Designing a helical minibinder against a DeoR family regulator

A helical protein surface that mixes greasy and charged side chains poses a chemical problem: a binder has to cover the hydrocarbon without cutting charges off from water or a partner. The surface here belongs to a DeoR family transcriptional regulator from Halomonas, and the binder is a 71-residue miniprotein with two helices.

The target sequence, possibly one domain of the protein: MLWFLYIPKEALEQASLRIDCVRMKVTFWQRHATTVLNERQIKVLNRLLDTAGEEFEQGINARKYQSLAKVSKATASRDLAELLEKSCLSKLHGGGRSTRYSVLLEREVDGTL

The starting binder: QNERIRRIREIQSQLNALNALISQLERRLAERARRGDEGGDDDIEELIRDFKDMRRELRILLIEEIQKLAQ

Predicted starting complex, target first:
């Protein structure tokens, strides 16, 4: 009886979230189209861009990078340092025992008017 | 109406970027095969699949936006 009453709000919100996720990933990779990255760096970045994932909001530390990329601690430290230098990640505040990193989503630093 | 045209242009721009990204990854996969370096090929193939899924979704959205202009 209620078949045509309206498009469920959930369906419309899910479509909007998918479009936003696509837009975010495309925008990030367009900005980094010429950035030289290895395969494990690309894999981890693309996972961090998954807005449904925990890592998107909370970021990751070096230990989580090791797990995702399946590399040694030394390799993870090098990979993360490169990603910071290339503006793919930024450090989160916190001052805790381990540094956390999140995807740097600012499209451009537009300090001019 | 202005906003719909803007969305259509944005989707077209994103499709262009996705095509470039997919081509880049496919070239990287081919280079790894040529060098005999097959470690991690599944990861690159999965990334390509993810971008192709995104491209398919954007194509559907583009069609919907164009159809709304025709109405």
């Amino acid at each position: 009886m209620l078949w045509f009453l309206y498009i469920p709000k959930e369906a419309l919100e899910q479509a909007s979230l998918r479009i936003d996720c696509v837009r975010m990933k495309v925008t990030f990779w367009q900005r980094h189209a010429t950035t030289v990255l290895n395969e494990r760096q690309i894999k981890v970045l693309n996972r961090l861009l998954d807005t449904a994932g925990e890592e998107f909001e909370q970021g990751i530390n070096a230990r989580k990078y090791q797990s995702l990329a399946k590399v040694s601690k030394a390799t993870a430290s090098r990979d993360l340092a490169e990603l910071l230098e290339k503006s793919c990640l930024s450090k989160l505040h916190g001052g805790g025992r381990s540094t956390r990193y999140s995807v740097l989503l600012e499209r451009e630093v537009d300090g001019t008017l | 109406q202005n906003e719909r045209i803007r969305r259509i242009r944005e989707i077209q721009s994103q499709l262009n970027a996705l095509n470039a990204l997919i081509s880049q990854l496919e070239r990287r996969l081919a280079e790894r095969a040529r060098r005999g370096d097959e470690g991690g090929d599944d990861d690159i193939e999965e990334l390509i699949r993810d971008f192709k899924d995104m491209r398919r979704e954007l194509r559907i959205l583009l069609i919907e936006e164009i159809q709304k202009l025709a109405q």

All structures and outcomes here are computer predictions of binding, and none has been measured. Each design is built on the best one so far, the incumbent, and compared with it. Changes are always to the binder, and target residues are marked as such. At the outset, the binder cannot be placed on the target with confidence.

What does R32E+M54Y do? It reverses a charge on the first helix and adds an aromatic ring to the second, where neither old residue has reliable contacts. Prediction: The effect is negative. The binding position stays uncertain, so contacts cannot explain the loss, and the start remains the incumbent.

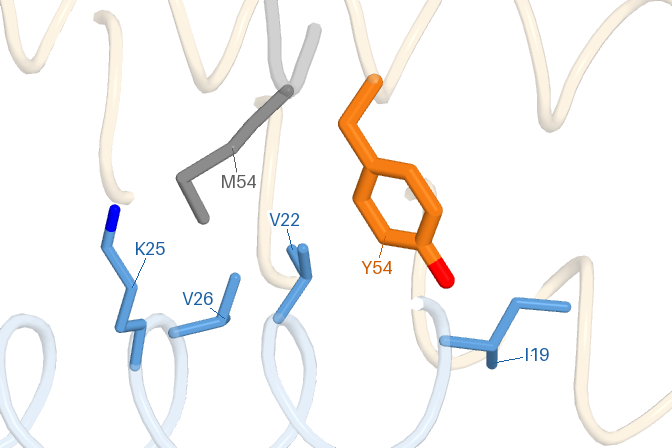
M54Y near target I19, V22, K25 and V26, with the old side chain gray, the new one orange and target residues blue. The close-ups each come from a single predicted structure, whose polar contacts are dashed; the description keeps to bonds found in a majority of the models.

What about Q24R, which gives a first-helix glutamine with no reliable contacts a longer, positive side chain? Prediction: The change strongly stabilizes the complex and is carried forward. The binder now has a credible position, with R24 hydrogen bonding to the backbone of target A33, in a loop. Arginine's reach and hydrogen bond donors probably help anchor the helix there.

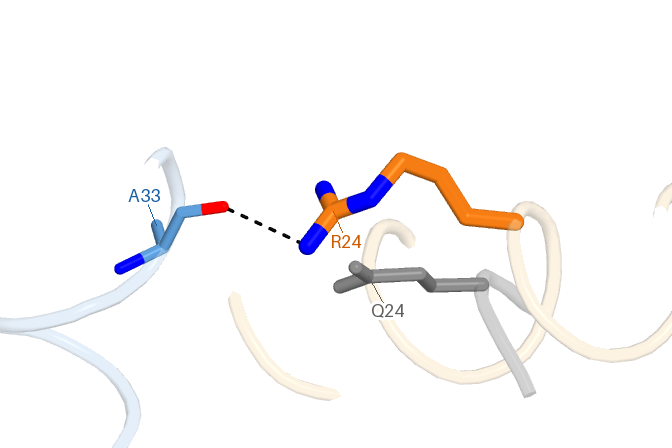
Q24R beside target A33.

How does A17P+E57A fare? On the first helix, A17 rests against target Q30; on the second, E57 forms a salt bridge with target R18 and touches target V22. Prediction: The effect is strongly negative, and the binder's placement becomes uncertain. Proline disrupts helices and alanine cannot form a salt bridge, so either change could be responsible.

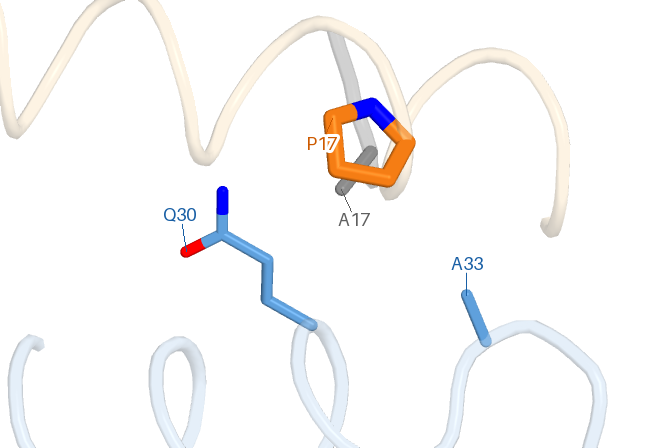
A17P laid onto the earlier design's pose, with target Q30 and A33.

What happens with L25Y, at a first-helix leucine that makes no consistent target contact? Prediction: The effect is about neutral, and the incumbent stays. Y25 only grazes target W29 and I42. The binder shifts, its Q14 moving from target V26 toward I19, V22 and R23 while its S13 loses a hydrogen bond to target Q30. Gains and losses may cancel.

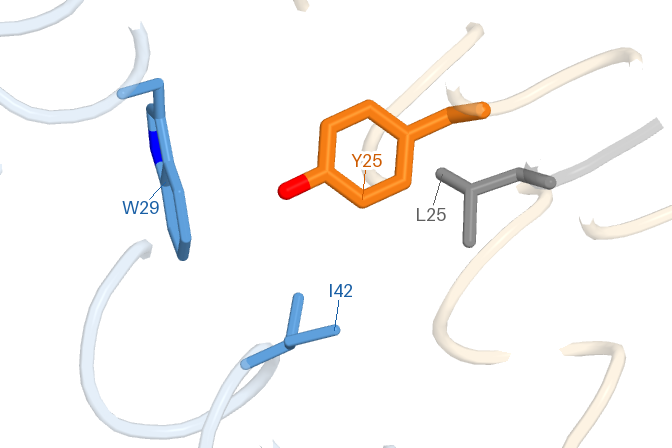
L25Y with target W29 and I42.

What does R28Y do to a first-helix site where arginine lies against target E39 and forms a salt bridge with it? Prediction: It greatly destabilizes the complex, leaving no dependable binding position. Tyrosine lacks both the charge and the flexibility of arginine, which suggests that this pairing helps hold the binder in place.

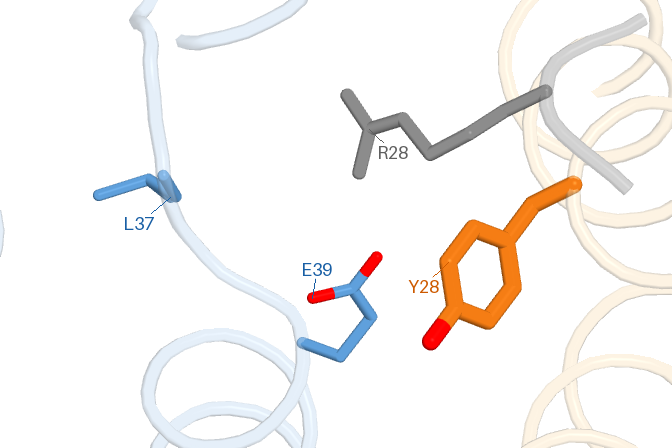
R28Y near target L37 and E39.

How about L61F, toward the end of the second helix, where leucine touches target I19 and R23? Prediction: The effect is positive, and this design becomes the incumbent. F61 packs against target I19, whose branched hydrocarbon plausibly suits a broad ring. Elsewhere, binder Q14 gains a hydrogen bond to the backbone of target R23 and binder F51 reaches target N46, so some benefit may be indirect.

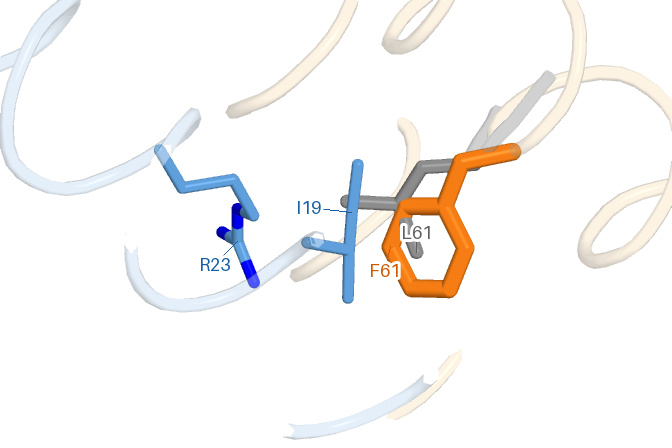
L61F with target I19 and R23.

What comes of L21E+E57Y? L21, on the first helix, sits against target W29, while E57 lies along target R18 in a salt bridge. Prediction: The pair is heavily destabilizing, and the binder can no longer be placed reliably. A charge now replaces a greasy contact and a ring replaces a charge partner; both are plausible costs.

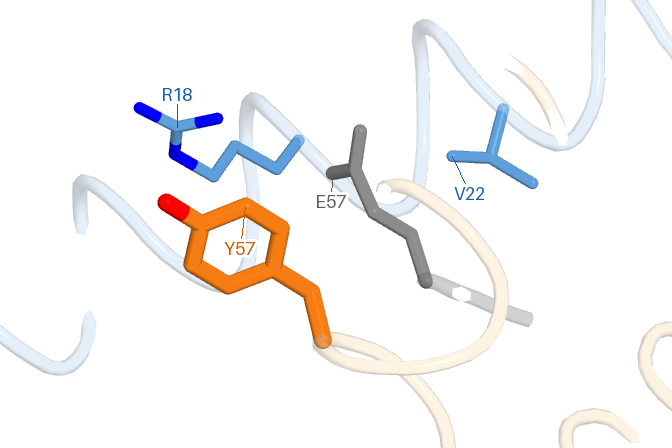
E57Y near target R18 and V22.

What does F61K do, putting lysine where the ring meets target I19? Prediction: A large negative effect follows, along with the loss of a well-defined pose. Leucine and phenylalanine both make contact here, so the site appears to want hydrocarbon. Lysine may also be repelled by nearby target R23.

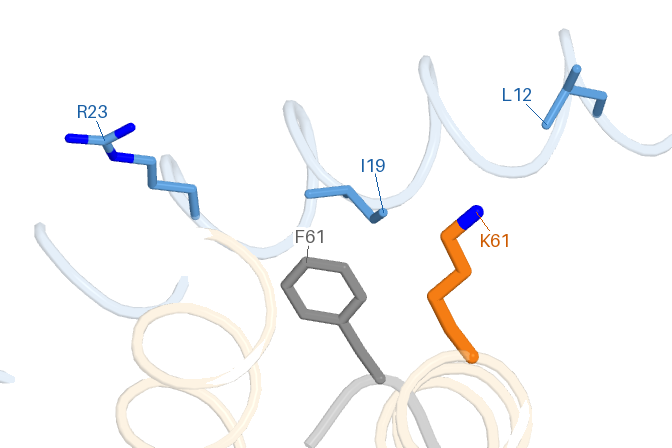
F61K near target L12, I19 and R23.

How does L25Y+L47V fare? L25 still has no regular partner, while L47, on the second helix, touches target E39, I42 and K43. Prediction: Together they stabilize the complex, and both are carried forward. Y25 and V47 each pack against target E39 and I42, and binder D43 and E46 gain contacts with target E39 and K43, respectively. The smaller valine may make room for the ring. However, L25Y alone was tried before L61F and L47V has no solo test, so the credit cannot be divided.

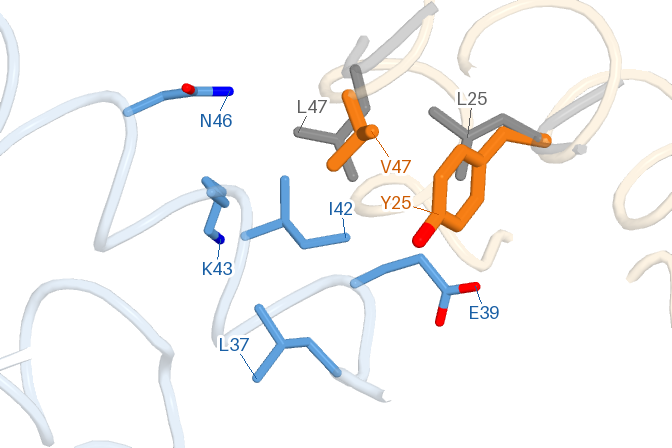
L47V and L25Y with target L37, E39, I42, K43 and N46.

What about D50M, at a second-helix aspartate that just brushes target N46? Prediction: The effect is negative, although M50 packs against target K43 and N46. The added contact does not explain the result; perhaps an acid simply suits these polar, positive surroundings better.

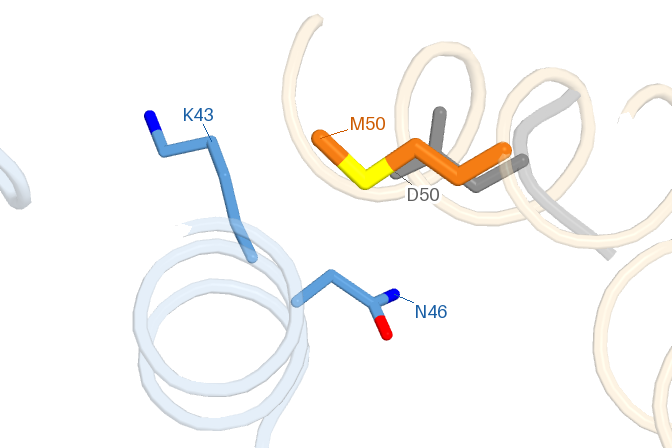
D50M with target K43 and N46.

What happens when L58V shortens a second-helix leucine lying on target V22 and V26? Prediction: Stability is essentially unchanged, and L58 stays. V58 keeps target V26, while binder F61 picks up target V22, perhaps compensating. Polar contacts also trade places: binder Y25 gains a hydrogen bond to the backbone of target L37, and binder E10 loses its salt bridge with target R23.

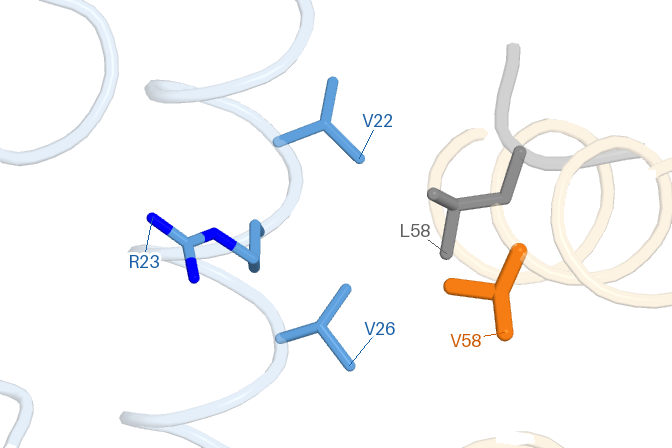
L58V with target V22, R23 and V26.

How does E10W fare, early in the first helix, where the incumbent's glutamate pairs with target R23? Prediction: It sharply destabilizes the complex. W10 only skims target R23, V26 and T27, while binder S13 and Q14 lose their hydrogen bonds to target Q30 and T27, and binder L18 leaves target V26. Since the L58V design loses the same salt bridge at little cost, the bulky ring's disturbance of its neighbors probably matters too.

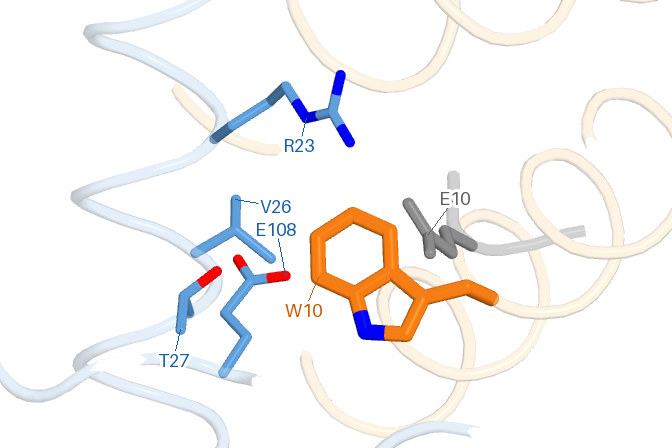
E10W with target R23, V26, T27 and E108.

What does R32Y+I63A do? R32 forms a salt bridge with target E39, and I63, on the second helix, has no lasting target contact. Prediction: The effect is negligible, and neither change is kept. Y32 hydrogen bonds to target E39, possibly standing in for the salt bridge, while A63 stays out of the interface.

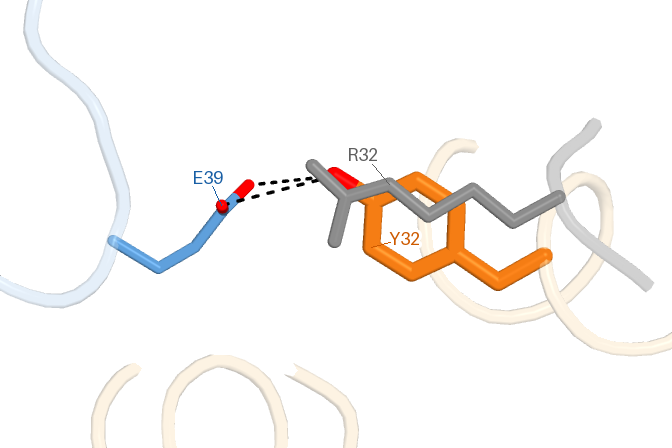
R32Y, from the paired change, with target E39.

And R32Y alone, replacing that same salt bridge partner of target E39? Prediction: This too neither stabilizes nor destabilizes the complex appreciably, and R32 stays. The tyrosine hydrogen bond reappears, suggesting that I63A contributes little. Target E39 seems to accept a neutral partner at binder position 32 more readily than at 28.

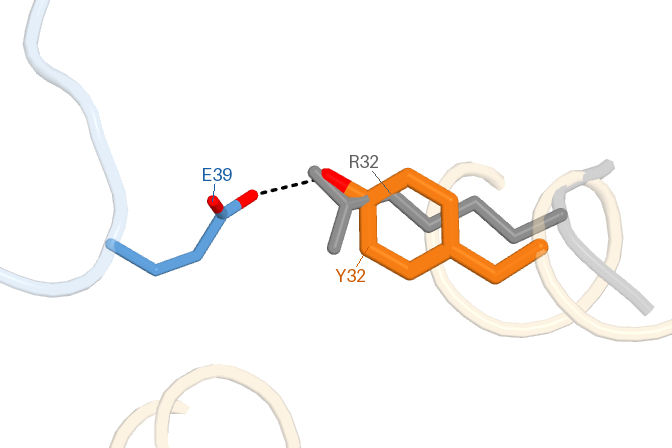
R32Y, as a single change, with target E39.

What comes of S13N+M54V? S13 hydrogen bonds to target Q30, and M54 lies across target K25 and V26. Prediction: The effect is large and negative. N13 scarcely reaches target Q30, V54 only grazes target V22, K25 and V26, and binder L18 loses target V26. Both helices appear to loosen, though the two changes cannot be weighed separately.

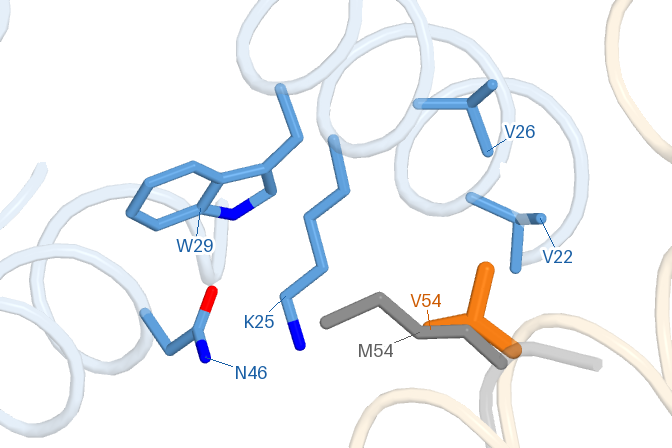
M54V with target V22, K25, V26, W29 and N46.

How about R32K+E57L? The old residues form salt bridges with target E39 and R18, respectively, and E57 also touches target V22. Prediction: The pair destabilizes the complex. K32 keeps its charge but finds no stable partner, and L57 retains only target V22. The lost polar contacts are the likely cost, in unknown proportions.

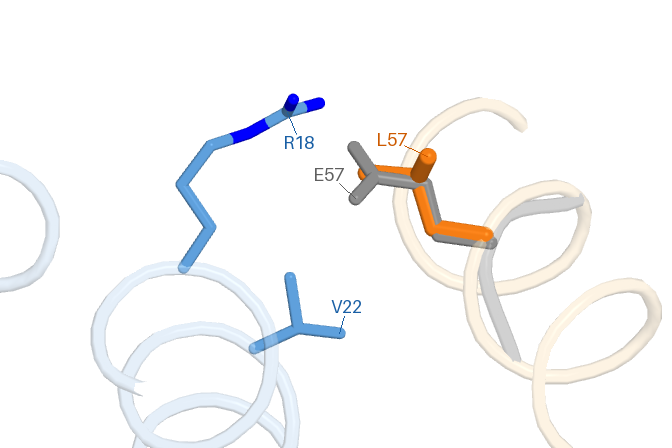
E57L with target R18 and V22.

What does S13R+M54W do, enlarging both the serine bonded to target Q30 and the methionine on target K25 and V26? Prediction: The effect is negative. R13 makes only glancing contact with target Q30. W54 packs against target K25, W29 and N46 but leaves V26, and binder F51 loses target I42. Either the missing hydrogen bond or crowding by the ring could be at work.

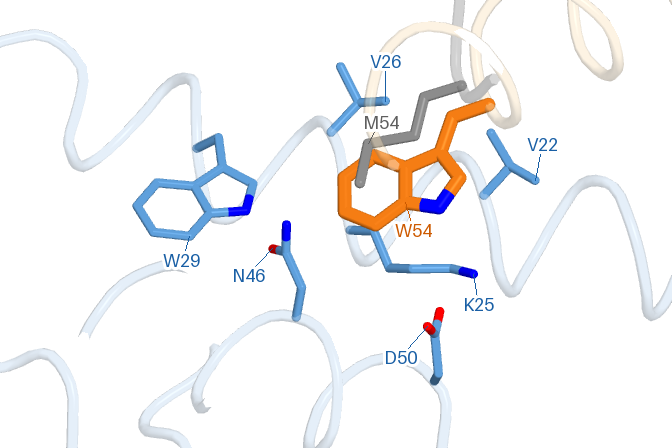
M54W with target V22, K25, V26, W29, N46 and D50.

What happens with E46D, shortening a second-helix acid that rests against target K43? Prediction: The effect is close to nil, and the incumbent stands. D46 keeps the contact and adds a salt bridge with target K43, but water may compete for these charges and leave little net gain.

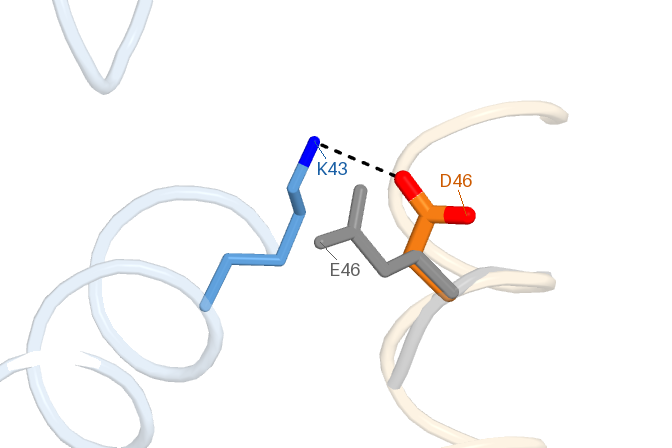
E46D with target K43.

The best design overall carries Q24R+L25Y+L47V+L61F. It has a confidently modelled interface and is predicted to form a far more stable complex than the start.

Its sequence: QNERIRRIREIQSQLNALNALISRYERRLAERARRGDEGGDDDIEEVIRDFKDMRRELRIFLIEEIQKLAQ

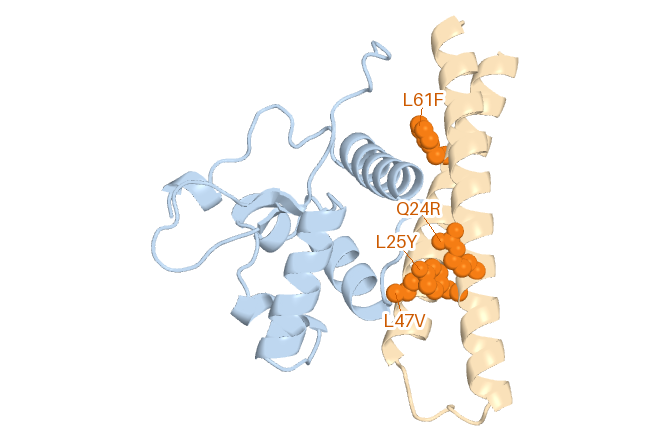
The whole final complex, with the target pale blue, the binder pale orange and the side chains that differ from the start as orange spheres.

The predictions favor a binder that covers this target's greasy residues with well-fitted hydrophobic side chains: F61 on target I19, L18, M54 and L58 on target V26, L21 and F51 on target W29, and Y25 with V47 on target I42. Around these they favor specific polar partners, most clearly arginine at 24 for the backbone of target A33 and arginine at 28 for target E39. Glutamate at 10 faces target R23, and binder Q14 hydrogen bonds to target T27 and the backbone of R23. Keeping E57 for target R18, S13 for target Q30 and the flexible M54 also looks prudent, though those were only changed in pairs.

There is predicted room for tyrosine at binder position 32, aspartate at 46, valine at 58 and probably alanine at 63. The predictions argue against lysine at 61, bulky rings at 10 or 28 and methionine at 50, and less directly against proline at 17 or an acid at 21. On this surface, they reward matching each patch's chemistry over simply adding contacts.